Engineer: Which surface of the target does the binder cover?

Analyst: The target is a DUF1465 family protein from Novosphingobium, and the sequence shown may be only one of its domains. The site is mostly a helical surface. Its greasy part includes the target's Ile49, Cys53, Leu56, Met63, Val66, Ala67 and Ile70. Polar residues such as Ser52, Thr59, Thr60 and Asn71 are scattered through it, and charged ones sit among them: Arg27, Arg57 and Arg102 are positive, Asp24, Asp31 and Asp101 negative. Both the structures and the effects on binding discussed here are computed, not measured, and may be mistaken.

Engineer: These are the two chains, each numbered from its own first residue.
Target: MARMVDLNARIIESLYIEGLMLSDEVRAAFDLTPGAANDTRNDGDTARIAFSCEALRTTTRMMHSVAWLINHRAYFRQEISEFQLRRYGRISPSLPDAAPDRLALLPPAVQELIRATERFYARLVRLDAGWRDRAPRTGETSAIQRLRERLVHAVG
Starting binder: ERFEKRQKFLEKIFALFDQVREILDLFEELLELLKSGGADEEEVKELKREIRKQRRKFMRLFRKISDSGEPSDDPFREFLGFLMRALKRVLA

Backbone model:
């Protein structure tokens, strides 16, 4: 727990590599899912549309993840300030997970990959929350940061 | 400054994300109509038309990013290309 809250350059680089690998798996899985996704002519098109919807959702999740990691890499490489990171490096905790009935329409390997991306995204959301609860490293107004911590942290 | 250019690029990407969210909402709506069985064909056609409209907005924003002349080896261009292919495949 404590190590997950204490981000550093090494952790961010490791997560970035993992994020890129997951992103490649997502692209491959959705591109290699049989051309049936393109050839479906059933009257409902439900399975085809569900597949495309989940492809968009999963890709967006990974794009948000990679964006968060790129911004944090820039911060730890001293290319941007903590103020810029706090302004641009947000990640939304409200991105919805895939609905179970839509997941059931997909091949099992794709389902597991989607769940892996959901776990990865949730992990970044937790790291972001822990990061934002910490005192600023540099010249950002420390009084504001201490007030925020007092409002968030009721006991300590 | 290179990191400032990166941040402006990311802001444009996040605008595309907003467009994708709108498209996802429309897909959710379409799935519900199809799931109901015997869905009103006119409602389905109208919803597909709206999705194509939002896809055109996405393409316009994407083209502005491409026309900016910024080279990109980053994963976002690969993801954007994939999103474009997926959107075209569904409503070709």
């Amino acid at each position: 727990m404590a190590r997950m809250v204490d981000l550093n350059a090494r952790i961010i680089e490791s997560l970035y590599i993992e994020g890129l690998m997951l992103s490649d798996e997502v692209r491959a899985a959705f591109d290699l899912t049989p051309g049936a996704a393109n050839d479906t002519r059933n009257d409902g098109d439900t399975a085809r549309i569900a597949f495309s919807c989940e492809a968009l959702r999963t890709t967006t999740r990974m794009m948000h993840s990679v964006a968060w990691l790129i911004n944090h890499r820039a911060y730890f490489r001293q290319e941007i300030s903590e103020f810029q990171l706090r302004r641009y490096g947000r990640i939304s905790p409200s991105l919805p997970d895939a609905a179970p009935d839509r997941l059931a329409l997909l091949p099992p390997a794709v389902q597991e990959l989607i769940r892996a991306t959901e776990r990865f995204y949730a992990r970044l959301v937790r790291l972001d929350a822990g990061w934002r609860d910490r005192a600023p490293r540099t010249g950002e107004t420390s009084a504001i940061q201490r007030l925020r911590e007092r409002l968030v942290h009721a006991v300590g | 400054e290179r990191f400032e250019k990166r941040q402006k690029f990311l802001e444009k990407i996040f605008a595309l994300f907003d467009q994708v969210r709108e498209i996802l909402d429309l897909f959710e709506e379409l799935l519900e109509l199809l799931k109901s069985g015997g869905a009103d064909e006119e409602e389905v056609k109208e919803l597909k038309r709206e999705i194509r409209k939002q896809r055109r907005k996405f393409m316009r924003l994407f083209r502005k990013i491409s026309d900016s002349g910024e080279p990109s080896d980053d994963p976002f261009r690969e993801f954007l290309g994939f999103l474009m292919r997926a959107l075209k495949r569904v409503l070709a």
The binder is a 92-residue minibinder, and this starting sequence is the first template. Where does it touch the target?

Analyst: Through its first and third helices. In helix 1, Phe3, Phe14, Phe17, Leu24, Phe27 and Leu31 lie on the greasy surface, while Glu28 forms salt bridges with the target's Arg57 and Arg102. In helix 3, Phe76, Phe79, Phe82 and Leu83 do most of the greasy work, and Arg85 and Arg89 pair with Asp31.

Engineer: The first round makes four replacements together: F17W, E28K and F76E, plus R89K. What happens?

Analyst: The set is disfavored by the calculation, so the template stays as it was. Binder Phe76 had rested against the target's Met63, Val66, Ala67 and Ile70. Glu76 keeps only Ile70, though it gains salt bridges with Arg73 and Arg77. Lys28 now sits near Arg57, positive beside positive, where Glu28 had paired with it. Trp17 trades Met63 for Thr60 and keeps His64, and Lys89 still reaches Asp31. A likely reason is that the lost greasy contact and the new charge clash outweigh the added salt bridges, but the whole pose also shifts and the shares can't be separated.

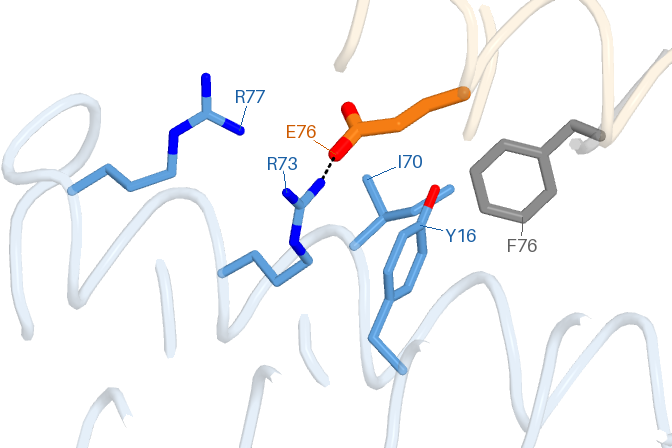
Close-up of F76E, with the old binder laid onto the new pose: old side chain gray, new one orange, and target residues Tyr16, Ile70, Arg73 and Arg77 blue. Throughout, dashed lines are the polar contacts of just the one model drawn; the text goes by what most predictions agree on, which may be fewer bonds.

Engineer: Next come F3Y, E28L and L34I, all in helix 1. Does this round do better?

Analyst: Predicted affinity decreases, and the template is kept. Tyr3 holds on to the target's Ile80 but loses Glu79 and Gln84. Leu28 touches Cys53 and gives up both salt bridges. Leu34 had only light contact with Thr46 and Ile49, and Ile34 has none that lasts. The loss at 28 may matter most, since an uncharged leucine can't pair with two arginines, but no single replacement is isolated.

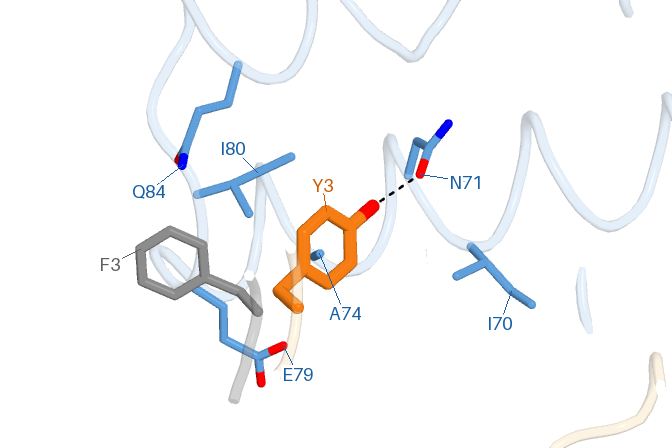
Close-up of F3Y with target residues Ile70, Asn71, Ala74, Glu79, Ile80 and Gln84.

Engineer: P75E is alone in its round. Pro75 is at the start of the helix 3 contacts. What does a glutamate do there?

Analyst: Predicted affinity stays about level, so the template doesn't change. Pro75 made slight contact with the target's Tyr16, Leu20 and Val66, and Glu75 settles against Tyr16 instead. Elsewhere, binder Val20 and Ile23 gain Leu56 while Phe27 loses it, and Arg85 drops its salt bridge with Asp31. These small gains and losses probably offset one another.

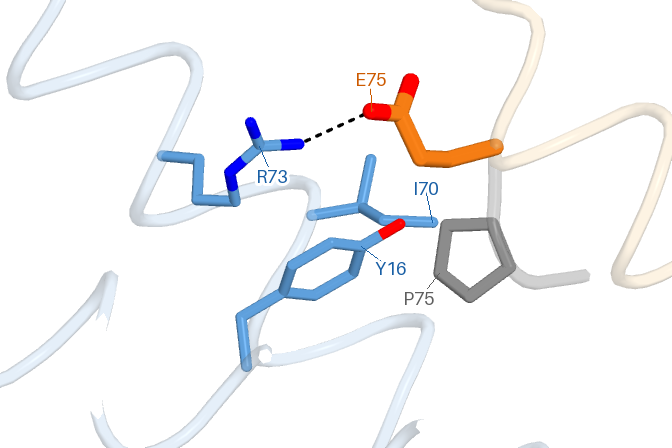
Close-up of P75E, with the old binder laid onto the new pose and target residues Tyr16, Ile70 and Arg73.

Engineer: K35N removes a charge near the end of helix 1. Is that costly?

Analyst: Not noticeably: the calculation neither favors nor disfavors it, and Lys35 stays in the template. Lys35 forms a salt bridge with the target's Asp101, whereas Asn35 only grazes Thr46. Leu31 also loses its contact with Ala50. The inference is that this salt bridge adds little to the prediction.

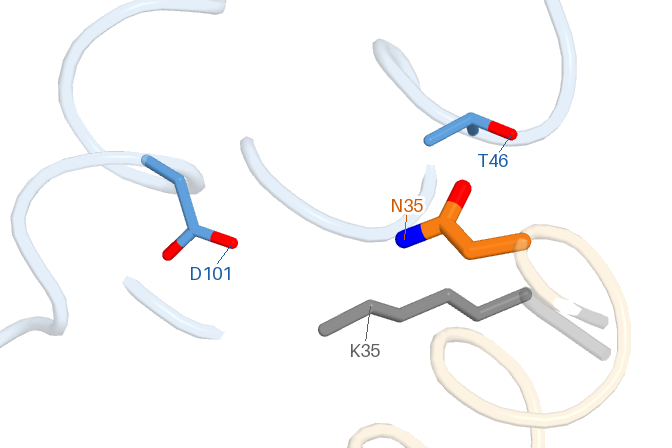
Close-up of K35N with target residues Thr46 and Asp101.

Engineer: And L80N, which puts a polar side chain in helix 3?

Analyst: This too leaves predicted affinity roughly where it was, and the template is unchanged. Leu80 rests on the target's Met63, and Asn80 keeps just a trace of that contact. With only one target residue involved, there was probably little to lose.

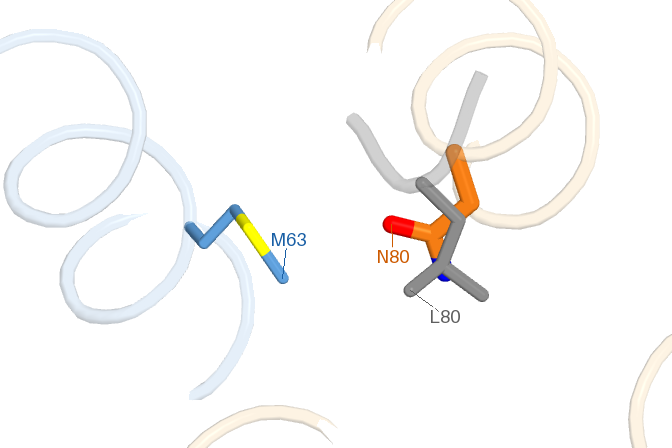
Close-up of L80N, with the old binder laid onto the new pose and target residue Met63.

Engineer: The next round combines R6E, F14W and E28Q in helix 1. How does it fare?

Analyst: It is strongly disfavored by the calculation, and the template stands. In the template, Arg6 grazes the target's Ile70, Phe14 lies on Ala67, and Glu28 bridges Arg57 and Arg102. The replacements can't be compared contact by contact, because the predicted pose is too uncertain to read. Neutral Gln28 can't form those salt bridges, which may be part of the problem, but the round doesn't show how much each replacement contributes.

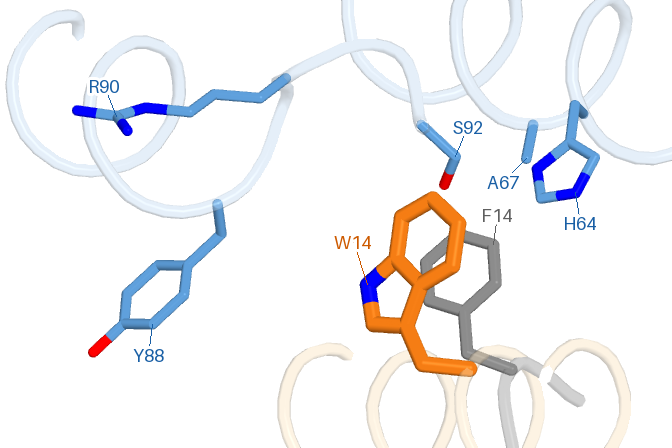
Close-up of F14W with target residues His64, Ala67, Tyr88, Arg90 and Ser92.

Engineer: F79V shrinks a large aromatic in the middle of helix 3. What is the result?

Analyst: Predicted affinity increases, and F79V enters the template. The contacts don't explain it. Phe79 touched the target's Ser23, Met62 and Met63, while Val79 holds no steady contact in this model. The one gain listed is binder Ile13 reaching Met63, which is thin evidence for a cause.

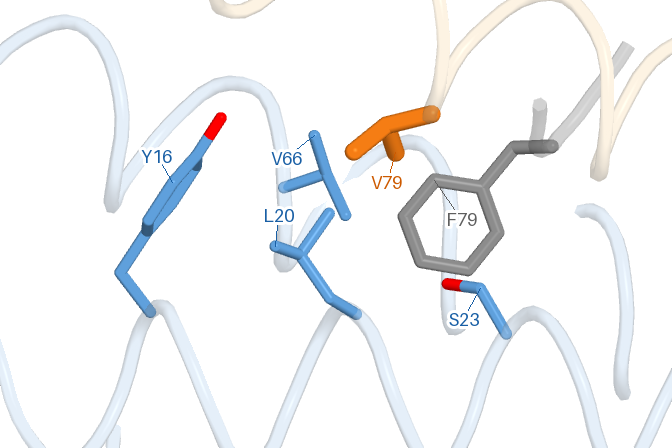
Close-up of F79V, with the old binder laid onto the new pose and target residues Tyr16, Leu20, Ser23 and Val66.

Engineer: On that template, a round brings L83Q, A86H and R89F, all further along helix 3. Do they help?

Analyst: They are strongly favored by the calculation, and all three join the template. Leu83 had been against the target's Thr59 and Met63. Gln83 hydrogen-bonds to Thr59, Thr60 and the backbone of Leu56. Ala86 had no steady contact, but His86 hydrogen-bonds to Ser52 and the backbone of Phe30, and also touches Leu32, Phe51 and Ala55. Arg89 had only grazed the target in this template, while Phe89 lies on Leu32 and Arg48. A plausible reason is that polar side chains now meet polar partners while an aromatic covers a greasy one. The credit belongs to the trio.

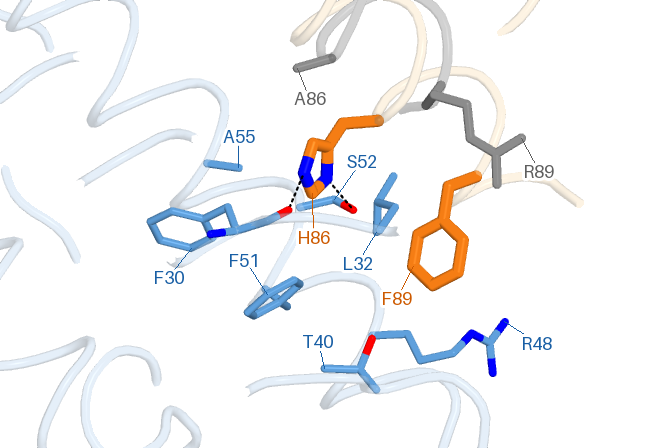
Close-up of A86H and R89F, with the old binder laid onto the new pose and target residues Phe30, Leu32, Thr40, Arg48, Phe51, Ser52 and Ala55.

Engineer: Now E32D, E78D, L87V and F89H are tried together. Where does that leave the binder?

Analyst: About level, so none of them is carried forward. Asp32 gains a salt bridge with the target's Arg102, but Asp78 loses the one Glu78 had with Arg27. Val87 has a weaker hold on Leu56 than Leu87 did. His89 keeps Leu32 and Arg48 and adds a hydrogen bond to Thr40. The gains and losses seem to balance, though the round can't say which replacement does what.

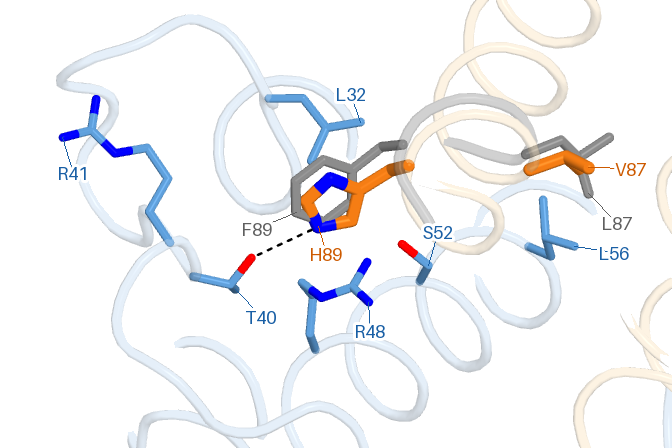
Close-up of F89H and L87V with target residues Leu32, Thr40, Arg41, Arg48, Ser52 and Leu56.

Engineer: The next set is V20A, L24F and E78D. What does the calculation say?

Analyst: Predicted affinity decreases sharply, and the template stays. Phe24 keeps the target's Leu56 and Arg57 and adds Thr60, but loses Cys53. Ala20 no longer reaches Leu56, and Asp78 again loses the salt bridge with Arg27. Since E78D was also part of the previous, level round, suspicion falls more on the changed sizes at 20 and 24. That is an inference, as neither was tried alone.

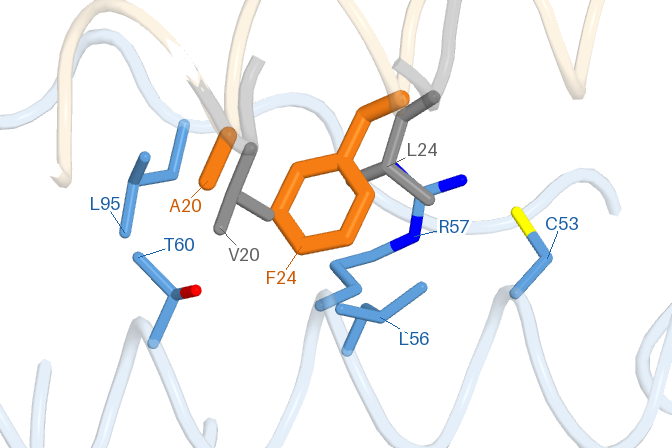
Close-up of L24F and V20A with target residues Cys53, Leu56, Arg57, Thr60 and Leu95.

Engineer: R2H is a single replacement near the start of helix 1. Does it register?

Analyst: Hardly: predicted affinity is essentially unchanged, and Arg2 remains. Neither Arg2 nor His2 has a steady contact with the target, which probably explains the flat result. Glu28 moves a little, ending up near the target's Glu54.

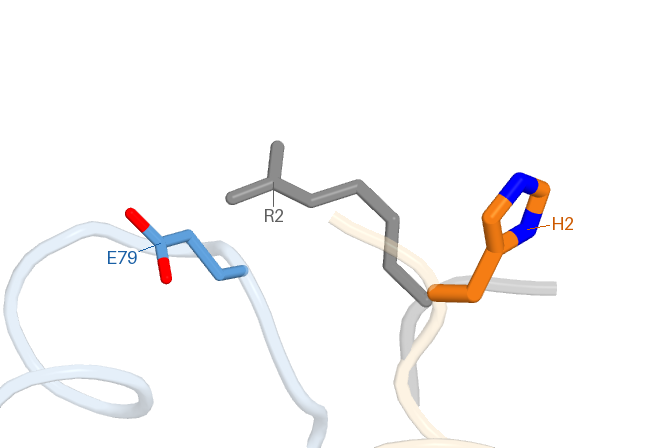
Close-up of R2H with target residue Glu79.

Engineer: Another round joins L10F, S36A and F82L. Is it an improvement?

Analyst: No clear change is predicted, so the template is kept. Phe10 lies on the target's Ala67 and Ile70, where Leu10 had only light contact with Ala67 and Asn71. Leu82 keeps Arg27 and Phe30 but loses Thr59. Position 36 has no steady contact either way. Gln83 also loses its hydrogen bond to the backbone of Leu56, so the gain at 10 may be offset elsewhere.

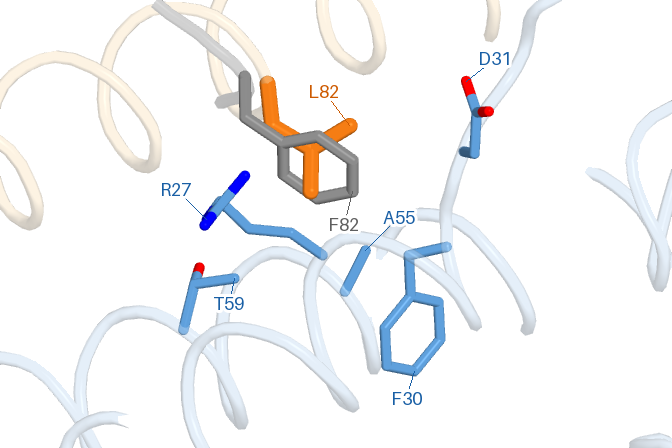
Close-up of F82L with target residues Arg27, Phe30, Asp31, Ala55 and Thr59.

Engineer: L10F and F82L return, this time with L24I and V79L. What changes?

Analyst: This combination is favored by the calculation, and all four replacements enter the template. Phe10 again covers the target's Ala67 and Ile70. Leu79 keeps Thr59 and Met63 and adds Arg27. Ile24 stays on Leu56 and Arg57 without Cys53, and Phe27 now reaches Ser52 and Leu56. The extra greasy contact may be what helps. L10F and F82L had been level alongside S36A, so L24I, V79L or the combination may matter, but nothing here separates them.

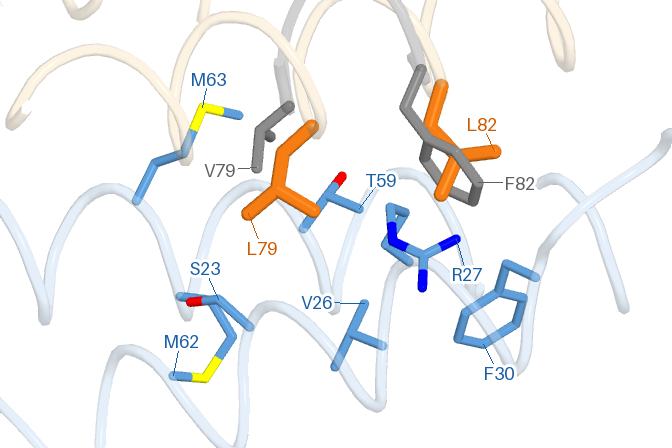
Close-up of V79L and F82L with target residues Ser23, Val26, Arg27, Phe30, Thr59, Met62 and Met63.

Engineer: L31I swaps one greasy side chain for another of the same size. Can the model tell them apart?

Analyst: Barely, if at all: predicted affinity holds steady, and Leu31 stays. Ile31 keeps the target's Ile49, Ala50 and Arg102 and loses only Thr46. Similar size and greasiness probably account for the similar result.

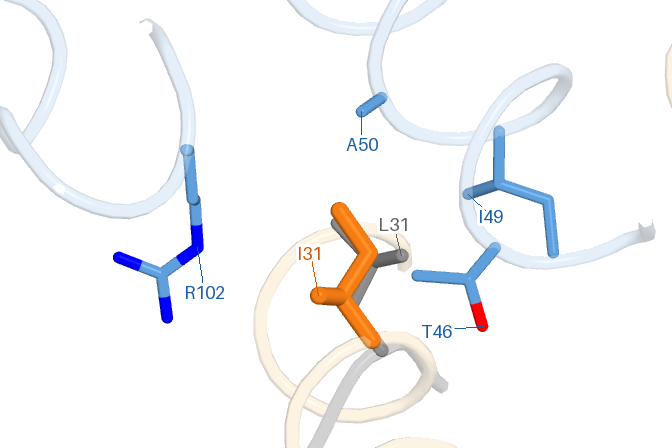
Close-up of L31I with target residues Thr46, Ile49, Ala50 and Arg102.

Engineer: L79F brings the original aromatic back to position 79. Does the template want it now?

Analyst: The calculation shows no real preference, so Leu79 is retained. Phe79 touches more of the target, adding Ser23, Val26 and Met62 to Arg27, Thr59 and Met63. Yet Leu82 loses Arg27 and Gln83 loses its contact with Thr59, which may cancel the gain.

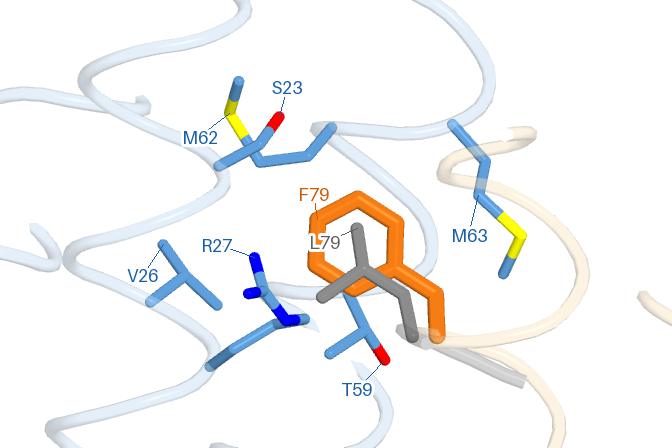
Close-up of L79F with target residues Ser23, Val26, Arg27, Thr59, Met62 and Met63.

Engineer: Which design is the overall best, then?

Analyst: It is the template carrying L10F, L24I, F79L, F82L, L83Q, A86H and R89F. Its predicted affinity is far higher than that of the starting binder, and its modelled interface is confident.
Final binder: ERFEKRQKFFEKIFALFDQVREIIDLFEELLELLKSGGADEEEVKELKREIRKQRRKFMRLFRKISDSGEPSDDPFRELLGLQMRHLKFVLA

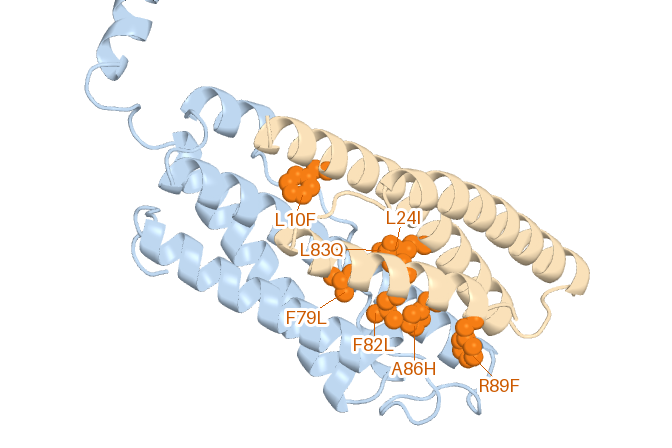
The whole final complex, with the target in pale blue, the binder in pale orange, and the side chains that differ from the start as orange spheres.

Engineer: What does this target want from a binder?

Analyst: The predictions favor a broad greasy face with a few well-placed polar and charged groups. In helix 1, Phe3, Phe10, Phe14, Phe17, Phe27 and Leu31 cover the target's greasy surface. At 24, a branched aliphatic looks suitable: isoleucine came in with a favored set, phenylalanine with a strongly disfavored one. Position 28 calls for a negative charge facing Arg57 and Arg102. Lysine, leucine and glutamine each appeared there in disfavored rounds, though always with other replacements.

In helix 3, Phe76 suits the greasy patch around Met63 and Ile70, and the one round that put a glutamate there was disfavored. Gln83 and His86 supply hydrogen bonds near Thr59, Thr60, Ser52 and Phe30, and an aromatic at 89 covers Leu32. Those three arrived together, so their separate worth is unknown. Position 79 is less strict: valine improved on phenylalanine early on, but leucine and phenylalanine come out level in the final setting.

Engineer: And what should a designer avoid, or not worry about?

Analyst: The predictions advise against a positive charge at 28 and a negative one at 76, and they give reason for caution about tryptophan at 14 or 17 and about changing the size of the side chains at 20 and 24. All of those warnings come from combined rounds, so they are leads, not rules. Positions 2, 35, 75 and 80 each accepted a single replacement with little predicted effect, which makes them reasonable places to change for other purposes. A longer list of contacts is also no guarantee: F79V gained while losing contacts, and L79F added contacts without gaining.